# Design review: a helical minibinder against MoaE

The starting design is a 94-residue minibinder with three helices, modelled against molybdopterin guanine dinucleotide biosynthesis protein MoaE from Euryarchaeota.

Target sequence: MIKIQKENFSIDEELKKIKNDKCGASVIFLGTVKSEMNGKKVMKLELDAYVEMAEKKLHEIEIDAKKKYSIVESSIIHRYGELCVGDSIVLIIVKSIDRTKSFEAAKYILERLKEEAPLFKKEYMEDKVFWHGGI

Starting binder sequence: MSKEDEEALRARIKAEQEAFRKRLVKNIFKGVDFTLEEFKGYEKFLLRKQKNLKKMMKRAKPGDLDADYIEFEEKLLKELLEATREEIKKKEAQ

The binder's first helix lies along target Glu115, Glu116 and Pro118, and the following loop crosses the target helix bearing Met53, Lys56 and Lys57. The second helix covers target Tyr50 and Phe120, with salt bridges to target Asp48 and Lys56. The next loop pairs its backbone with target Val129, and the third helix sets two leucines against target Phe120.

All structures and outcomes here are computed, and none has been confirmed by experiment. Each variant makes one swap in the binder and is compared with the parent sequence, the best design up to that point. A swap is carried forward only if it improves on that parent.

## 1. Tyrosine 69 to leucine

Swapping tyrosine 69 to leucine is computed to be neutral. In the third helix, the tyrosine only grazes target Lys122 and Phe130, whereas leucine settles against target Val129, Phe130 and Trp131. Binder Asp64, however, loses its backbone hydrogen bond with target Val129, which may cancel the added packing.

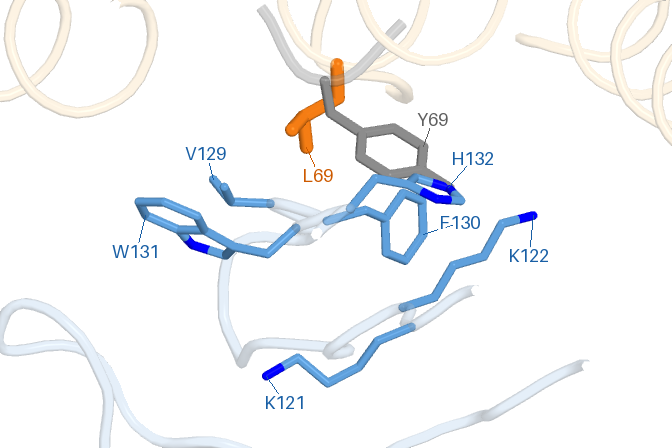
Tyrosine 69 to leucine, with the old side chain in gray, the new one in orange and target residues, including Val129, Phe130 and Trp131, in blue. The close-ups each come from a single predicted structure, whose polar contacts are dashed; the discussion ignores those that don't recur across predictions.

## 2. Phenylalanine 34 to serine

The change from phenylalanine 34 to serine is strongly disfavored by the calculation. The ring extends from the loop after the first helix onto target Met53 and Lys56, and with serine the binder cannot be placed reliably. A small polar group probably makes a poor cover for methionine and the hydrocarbon stem of lysine.

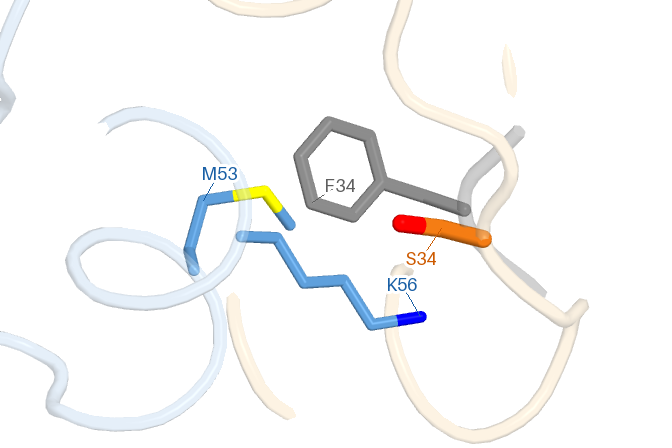
Phenylalanine 34 to serine, with target Met53 and Lys56.

## 3. Phenylalanine 45 to valine

With phenylalanine 45 changed to valine, the design underperforms in silico. This second-helix ring spans target Asp48, Ala49, Tyr50 and Phe120, while valine merely brushes target Glu52. The binder shifts, gaining contacts near its N terminus but giving up some packing on target Met53, Tyr50 and Phe120. The ring appears to help hold the helix in place.

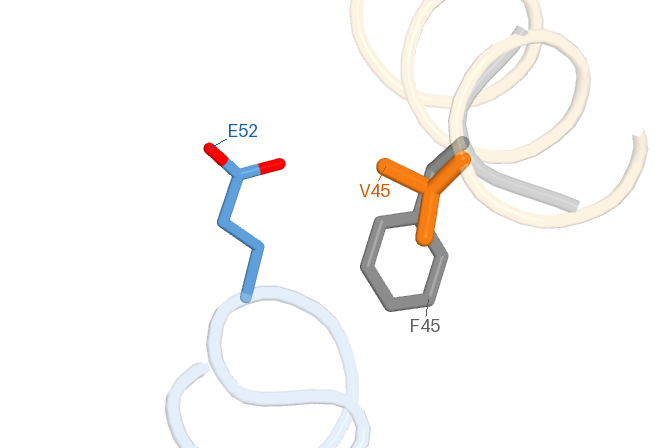
Phenylalanine 45 to valine near target Glu52, with the old binder superposed on the new pose.

## 4. Glycine 41 to leucine

The swap of glycine 41 to leucine is computed to be highly unfavorable. Glycine, in the second helix, just skims target Tyr50. Leucine adds only a glancing contact with target Glu52, and binder Asp64 loses its backbone bond to target Val129. These changes do not explain so large a penalty, although there may be too little room for a bulky side chain.

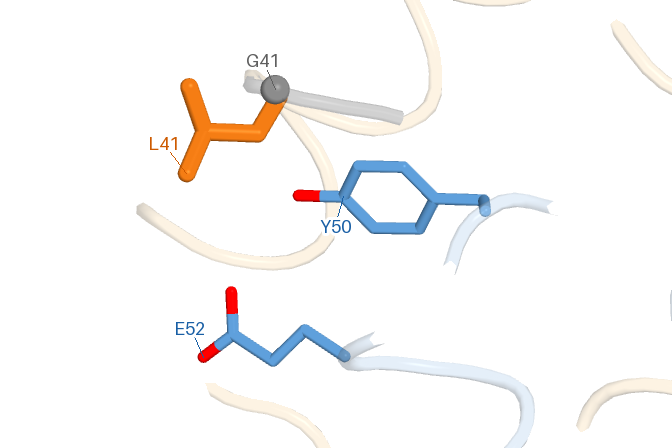
Glycine 41 to leucine, with target Tyr50 and Glu52.

## 5. Valine 32 to alanine

Trimming valine 32 to alanine makes no clear difference in silico. The loop valine rests on target Lys56 and Glu60, while alanine hardly reaches the latter. Other contacts may compensate: the backbones of binder Ile28 and Asp33 gain hydrogen bonds to target Lys57 and Lys56 respectively, and binder Tyr42 meets target Pro118.

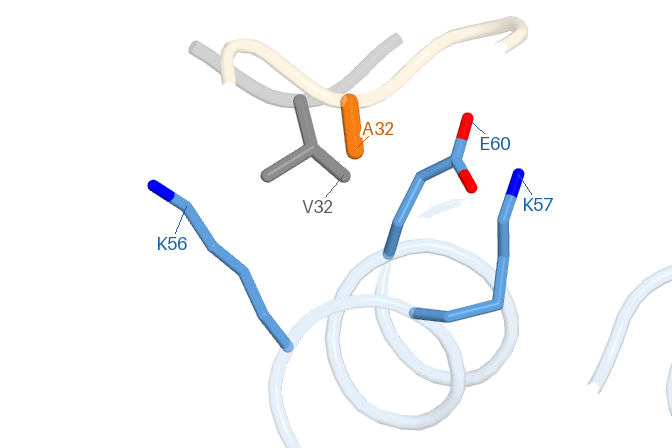
Valine 32 to alanine, with target Lys56, Lys57 and Glu60.

## 6. Phenylalanine 45 to leucine

Changing phenylalanine 45 to leucine is disfavored by the calculation. Leucine keeps contact with target Tyr50 but lets go of target Asp48, Ala49 and Phe120, and the backbone bond from binder Asp64 to target Val129 disappears. Together with the valine result, this suggests that the patch needs the breadth of a flat ring as well as nonpolar character.

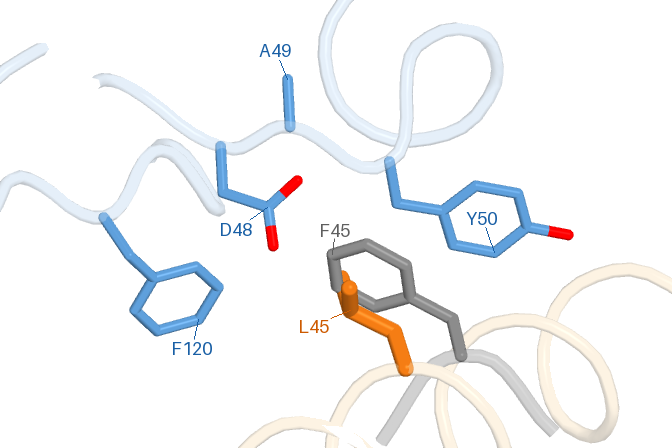
Phenylalanine 45 to leucine, with target Asp48, Ala49, Tyr50 and Phe120.

## 7. Tyrosine 42 to glutamate

The variant taking tyrosine 42 to glutamate underperforms badly in silico. From the second helix, tyrosine lies against target Tyr50 and Met53, and with glutamate no dependable arrangement of the complex emerges. A likely cause is the cost of burying a charge against a largely nonpolar surface, added to the loss of the ring.

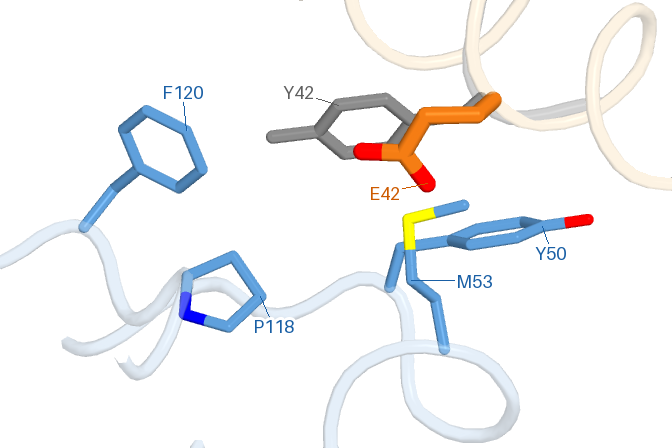
Tyrosine 42 to glutamate, overlaid on the earlier design's pose, with target Tyr50, Met53, Pro118 and Phe120.

## 8. Tyrosine 42 to proline

Swapping tyrosine 42 to proline is computed to be very unfavorable. The ring that covers target Tyr50 and Met53 is removed, and the binder's placement again becomes uncertain. Proline also lacks the amide hydrogen used in helical hydrogen bonding, so it may distort the second helix.

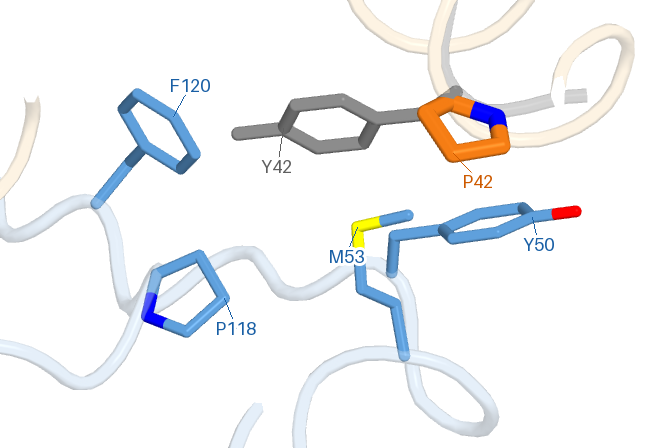
Tyrosine 42 to proline, overlaid on the earlier design's pose, with target Tyr50, Met53, Pro118 and Phe120.

## 9. Isoleucine 28 to valine

The change from isoleucine 28 to valine is favored by the calculation and enters the parent sequence. Both side chains sit on target Pro118 from the end of the first helix, but with valine, binder Tyr42 reaches that proline too. Removing one carbon may let the two binder residues fit more closely around it. That contact also appears in the neutral variant 5, so it is at most a partial explanation.

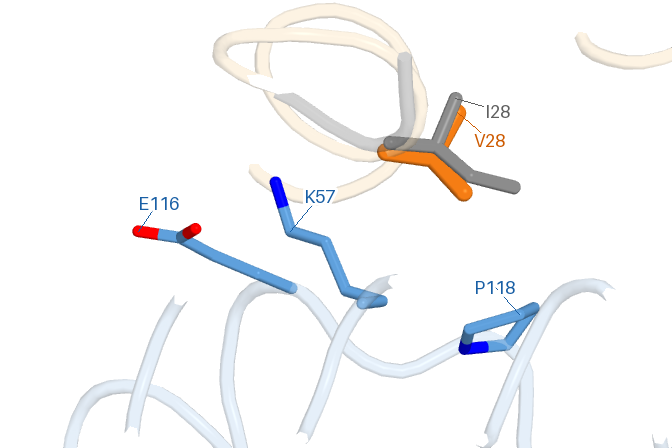
Isoleucine 28 to valine, with target Lys57, Glu116 and Pro118.

## 10. Leucine 46 to isoleucine

The calculation is indifferent to swapping leucine 46 to isoleucine. Leucine in the second helix has only a marginal contact with target Phe120, and isoleucine has no consistent target partner. There seems to be little at the interface for this swap to lose.

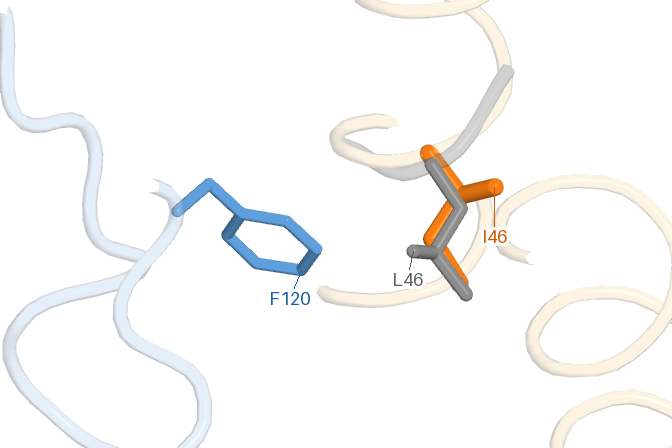
Leucine 46 to isoleucine, with target Phe120.

## 11. Tyrosine 42 to threonine

Changing tyrosine 42 to threonine is heavily disfavored by the calculation. Threonine still touches target Tyr50 and Met53 but misses target Pro118, a modest change for so large a drop. With glutamate and proline also faring poorly, the simplest inference is that the site depends on the large aromatic surface that all three lack.

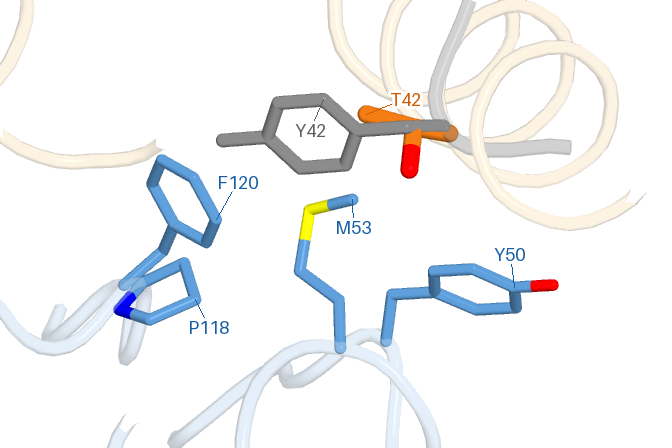
Tyrosine 42 to threonine, with target Tyr50, Met53, Pro118 and Phe120.

## 12. Tyrosine 69 to serine

The variant taking tyrosine 69 to serine outperforms the parent sequence in silico and replaces it. In the Val28 design, the tyrosine lies along the target from Phe130 to Gly133. Serine stays against target Phe130 and Trp131 and adds a hydrogen bond to the latter's backbone.

Binder Gln17 bonds to that backbone too, and binder Ile13 meets target Asn38 and Phe130, though binder Tyr42 leaves target Pro118. A small hydroxyl side chain plausibly lets the helices approach this strand while satisfying its polar backbone, which leucine cannot do.

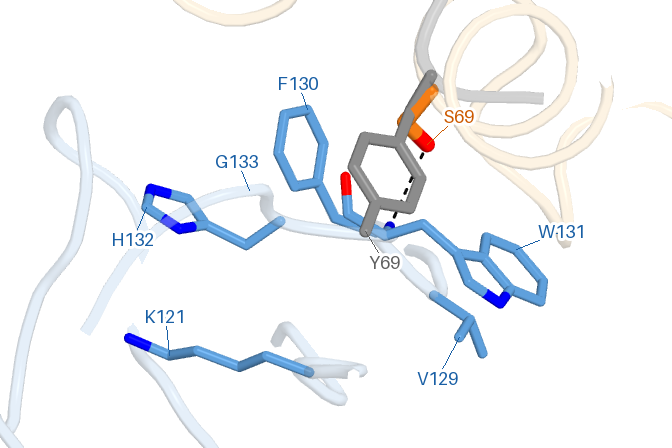
Tyrosine 69 to serine, with target residues including Phe130, Trp131, His132 and Gly133.

## 13. Valine 32 to methionine

Swapping valine 32 to methionine is computed to be unfavorable. Both residues lie against target Lys56, Lys57 and Glu60, so the contacts do not account for the result. Since alanine is tolerated in an earlier parent, a long, flexible chain may simply cost more to order without adding useful packing.

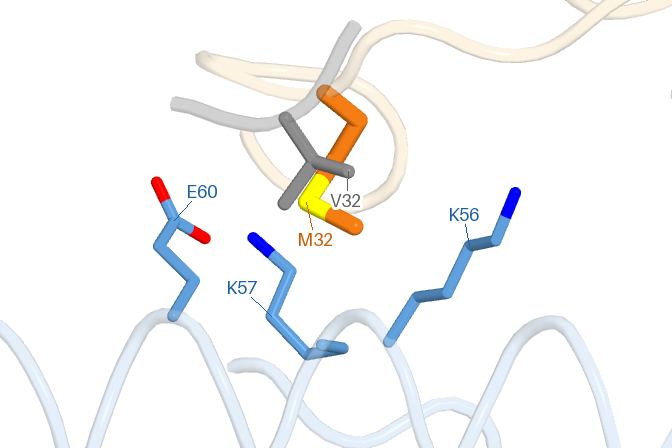
Valine 32 to methionine, with target Lys56, Lys57 and Glu60.

## 14. Phenylalanine 34 to valine

With phenylalanine 34 changed to valine, the design is level with the parent sequence in silico. Valine keeps target Met53 covered and loses the packing on target Lys56, which gains a hydrogen bond to the backbone of binder Asp33. Set beside the serine result, this suggests that nonpolar contact with the methionine matters more than aromaticity.

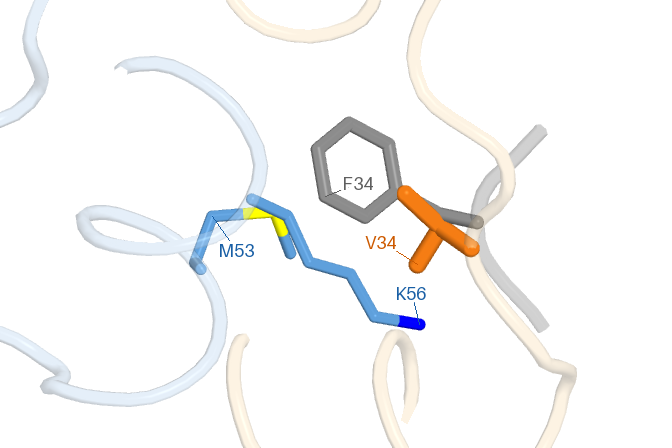
Phenylalanine 34 to valine, with target Met53 and Lys56.

## 15. Phenylalanine 20 to arginine

The swap of phenylalanine 20 to arginine comes out about even in the calculation. In the current parent, this first-helix ring lies over target Gly133 and Gly134, whereas arginine hydrogen bonds to the backbone of target His132. Binder Met56 and Leu76 gain packing, while binder Ile13 and Gln17 lose the contacts acquired in variant 12. The exchanges appear to balance.

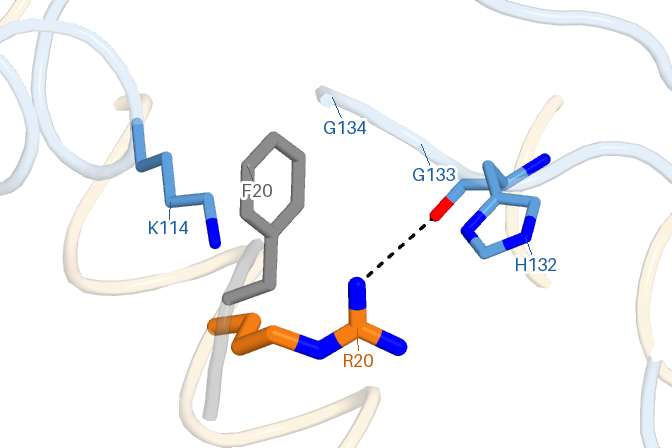
Phenylalanine 20 to arginine, with target Lys114, His132, Gly133 and Gly134.

## 16. Phenylalanine 72 to tyrosine

Changing phenylalanine 72 to tyrosine is computed to have little effect. The third-helix ring contacts target His132 and Gly133 before the swap, and only the glycine afterward. The added hydroxyl finds no hydrogen-bond partner on the target, which may be why it offers no advantage.

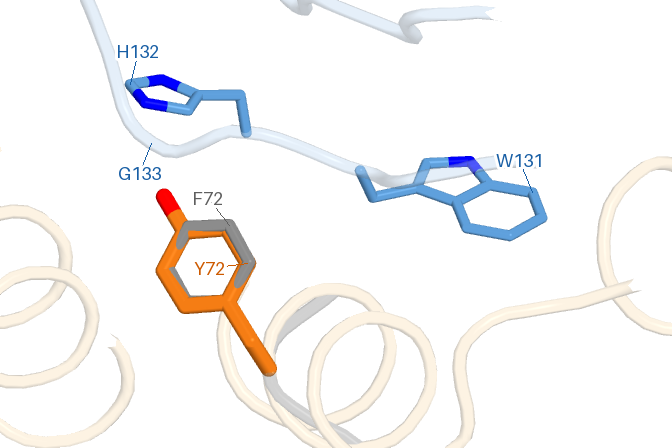
Phenylalanine 72 to tyrosine, with target Trp131, His132 and Gly133.

## 17. Leucine 80 to valine

The variant taking leucine 80 to valine underperforms in silico. Leucine reaches from the third helix to target Phe120, while valine makes no lasting contact. Elsewhere the interface rearranges, with binder Leu24 moving from target Glu116 to Pro118 and binder Phe72 leaving target Gly133. Valine is probably too short to cover the target's ring, and its branching is less suited to a helix.

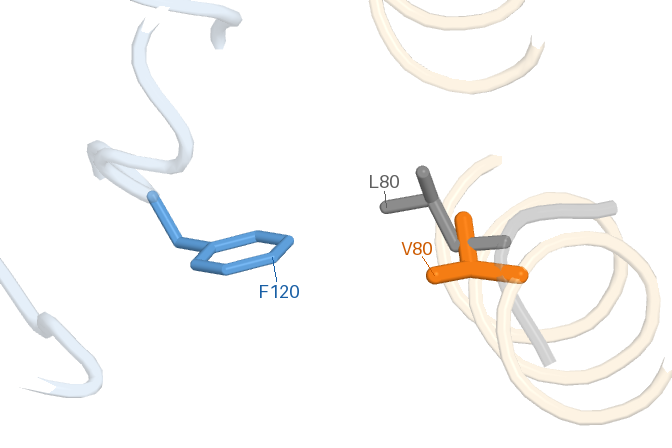
Leucine 80 to valine, with target Phe120.

## 18. Leucine 24 to histidine

Swapping leucine 24 to histidine is computed to be favorable, and the swap is kept. Histidine preserves the first helix's packing against target Glu116 and adds a hydrogen bond to the backbone of target Glu115. Binder Phe20 and Asn27 also engage that glutamate, and binder Gln17 bonds to the backbone of target Gly133. A ring that can donate a hydrogen bond likely suits this acidic stretch better than a pure hydrocarbon does.

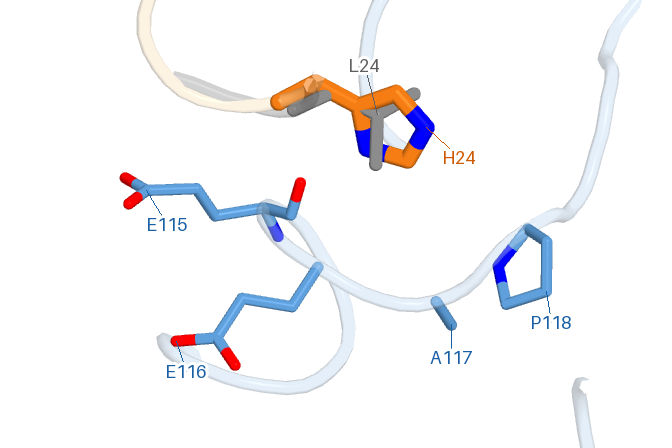
Leucine 24 to histidine, with target Glu115, Glu116, Ala117 and Pro118.

## The resulting design

The best design overall is variant 18, which combines isoleucine 28 to valine, tyrosine 69 to serine and leucine 24 to histidine. It far outperforms the starting design in silico, and its interface is predicted with confidence.

Final binder sequence: MSKEDEEALRARIKAEQEAFRKRHVKNVFKGVDFTLEEFKGYEKFLLRKQKNLKKMMKRAKPGDLDADSIEFEEKLLKELLEATREEIKKKEAQ

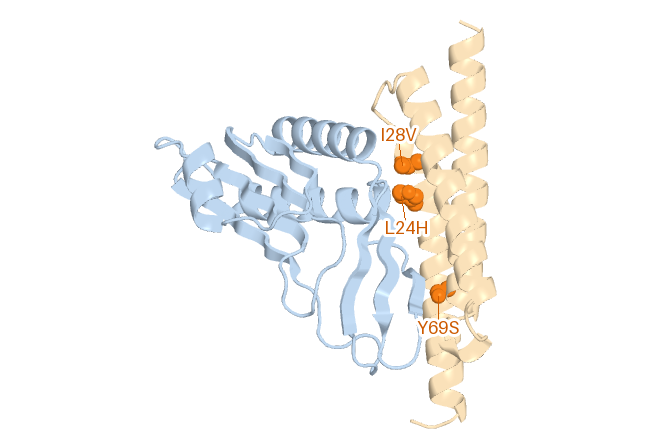
The whole final complex, with the target in pale blue, the binder in pale orange and the side chains that differ from the start as orange spheres.

## What this target wants from a binder

The predictions favor a nonpolar core over target Tyr50, Met53, Pro118 and Phe120. On the binder, that means the aromatic rings of Tyr42 and Phe45, the reach of leucine at 80, a hydrophobic residue at 34, and valine in preference to isoleucine at 28.

Around that core, they favor side chains that hydrogen bond to the target's backbone: binder His24 to target Glu115, and binder Ser69 to target Trp131. The salt bridges from binder Glu38 to target Lys56 and from binder Lys49 to target Asp48 remain in the final model, though no variant tests them directly. Binder positions 20, 46 and 72 each tolerate the one alternative tried.

The calculations argue against shrinking or charging the central aromatic residues, placing proline at binder position 42, putting a small polar residue at 34, and adding bulk at binder Gly41 or Val32.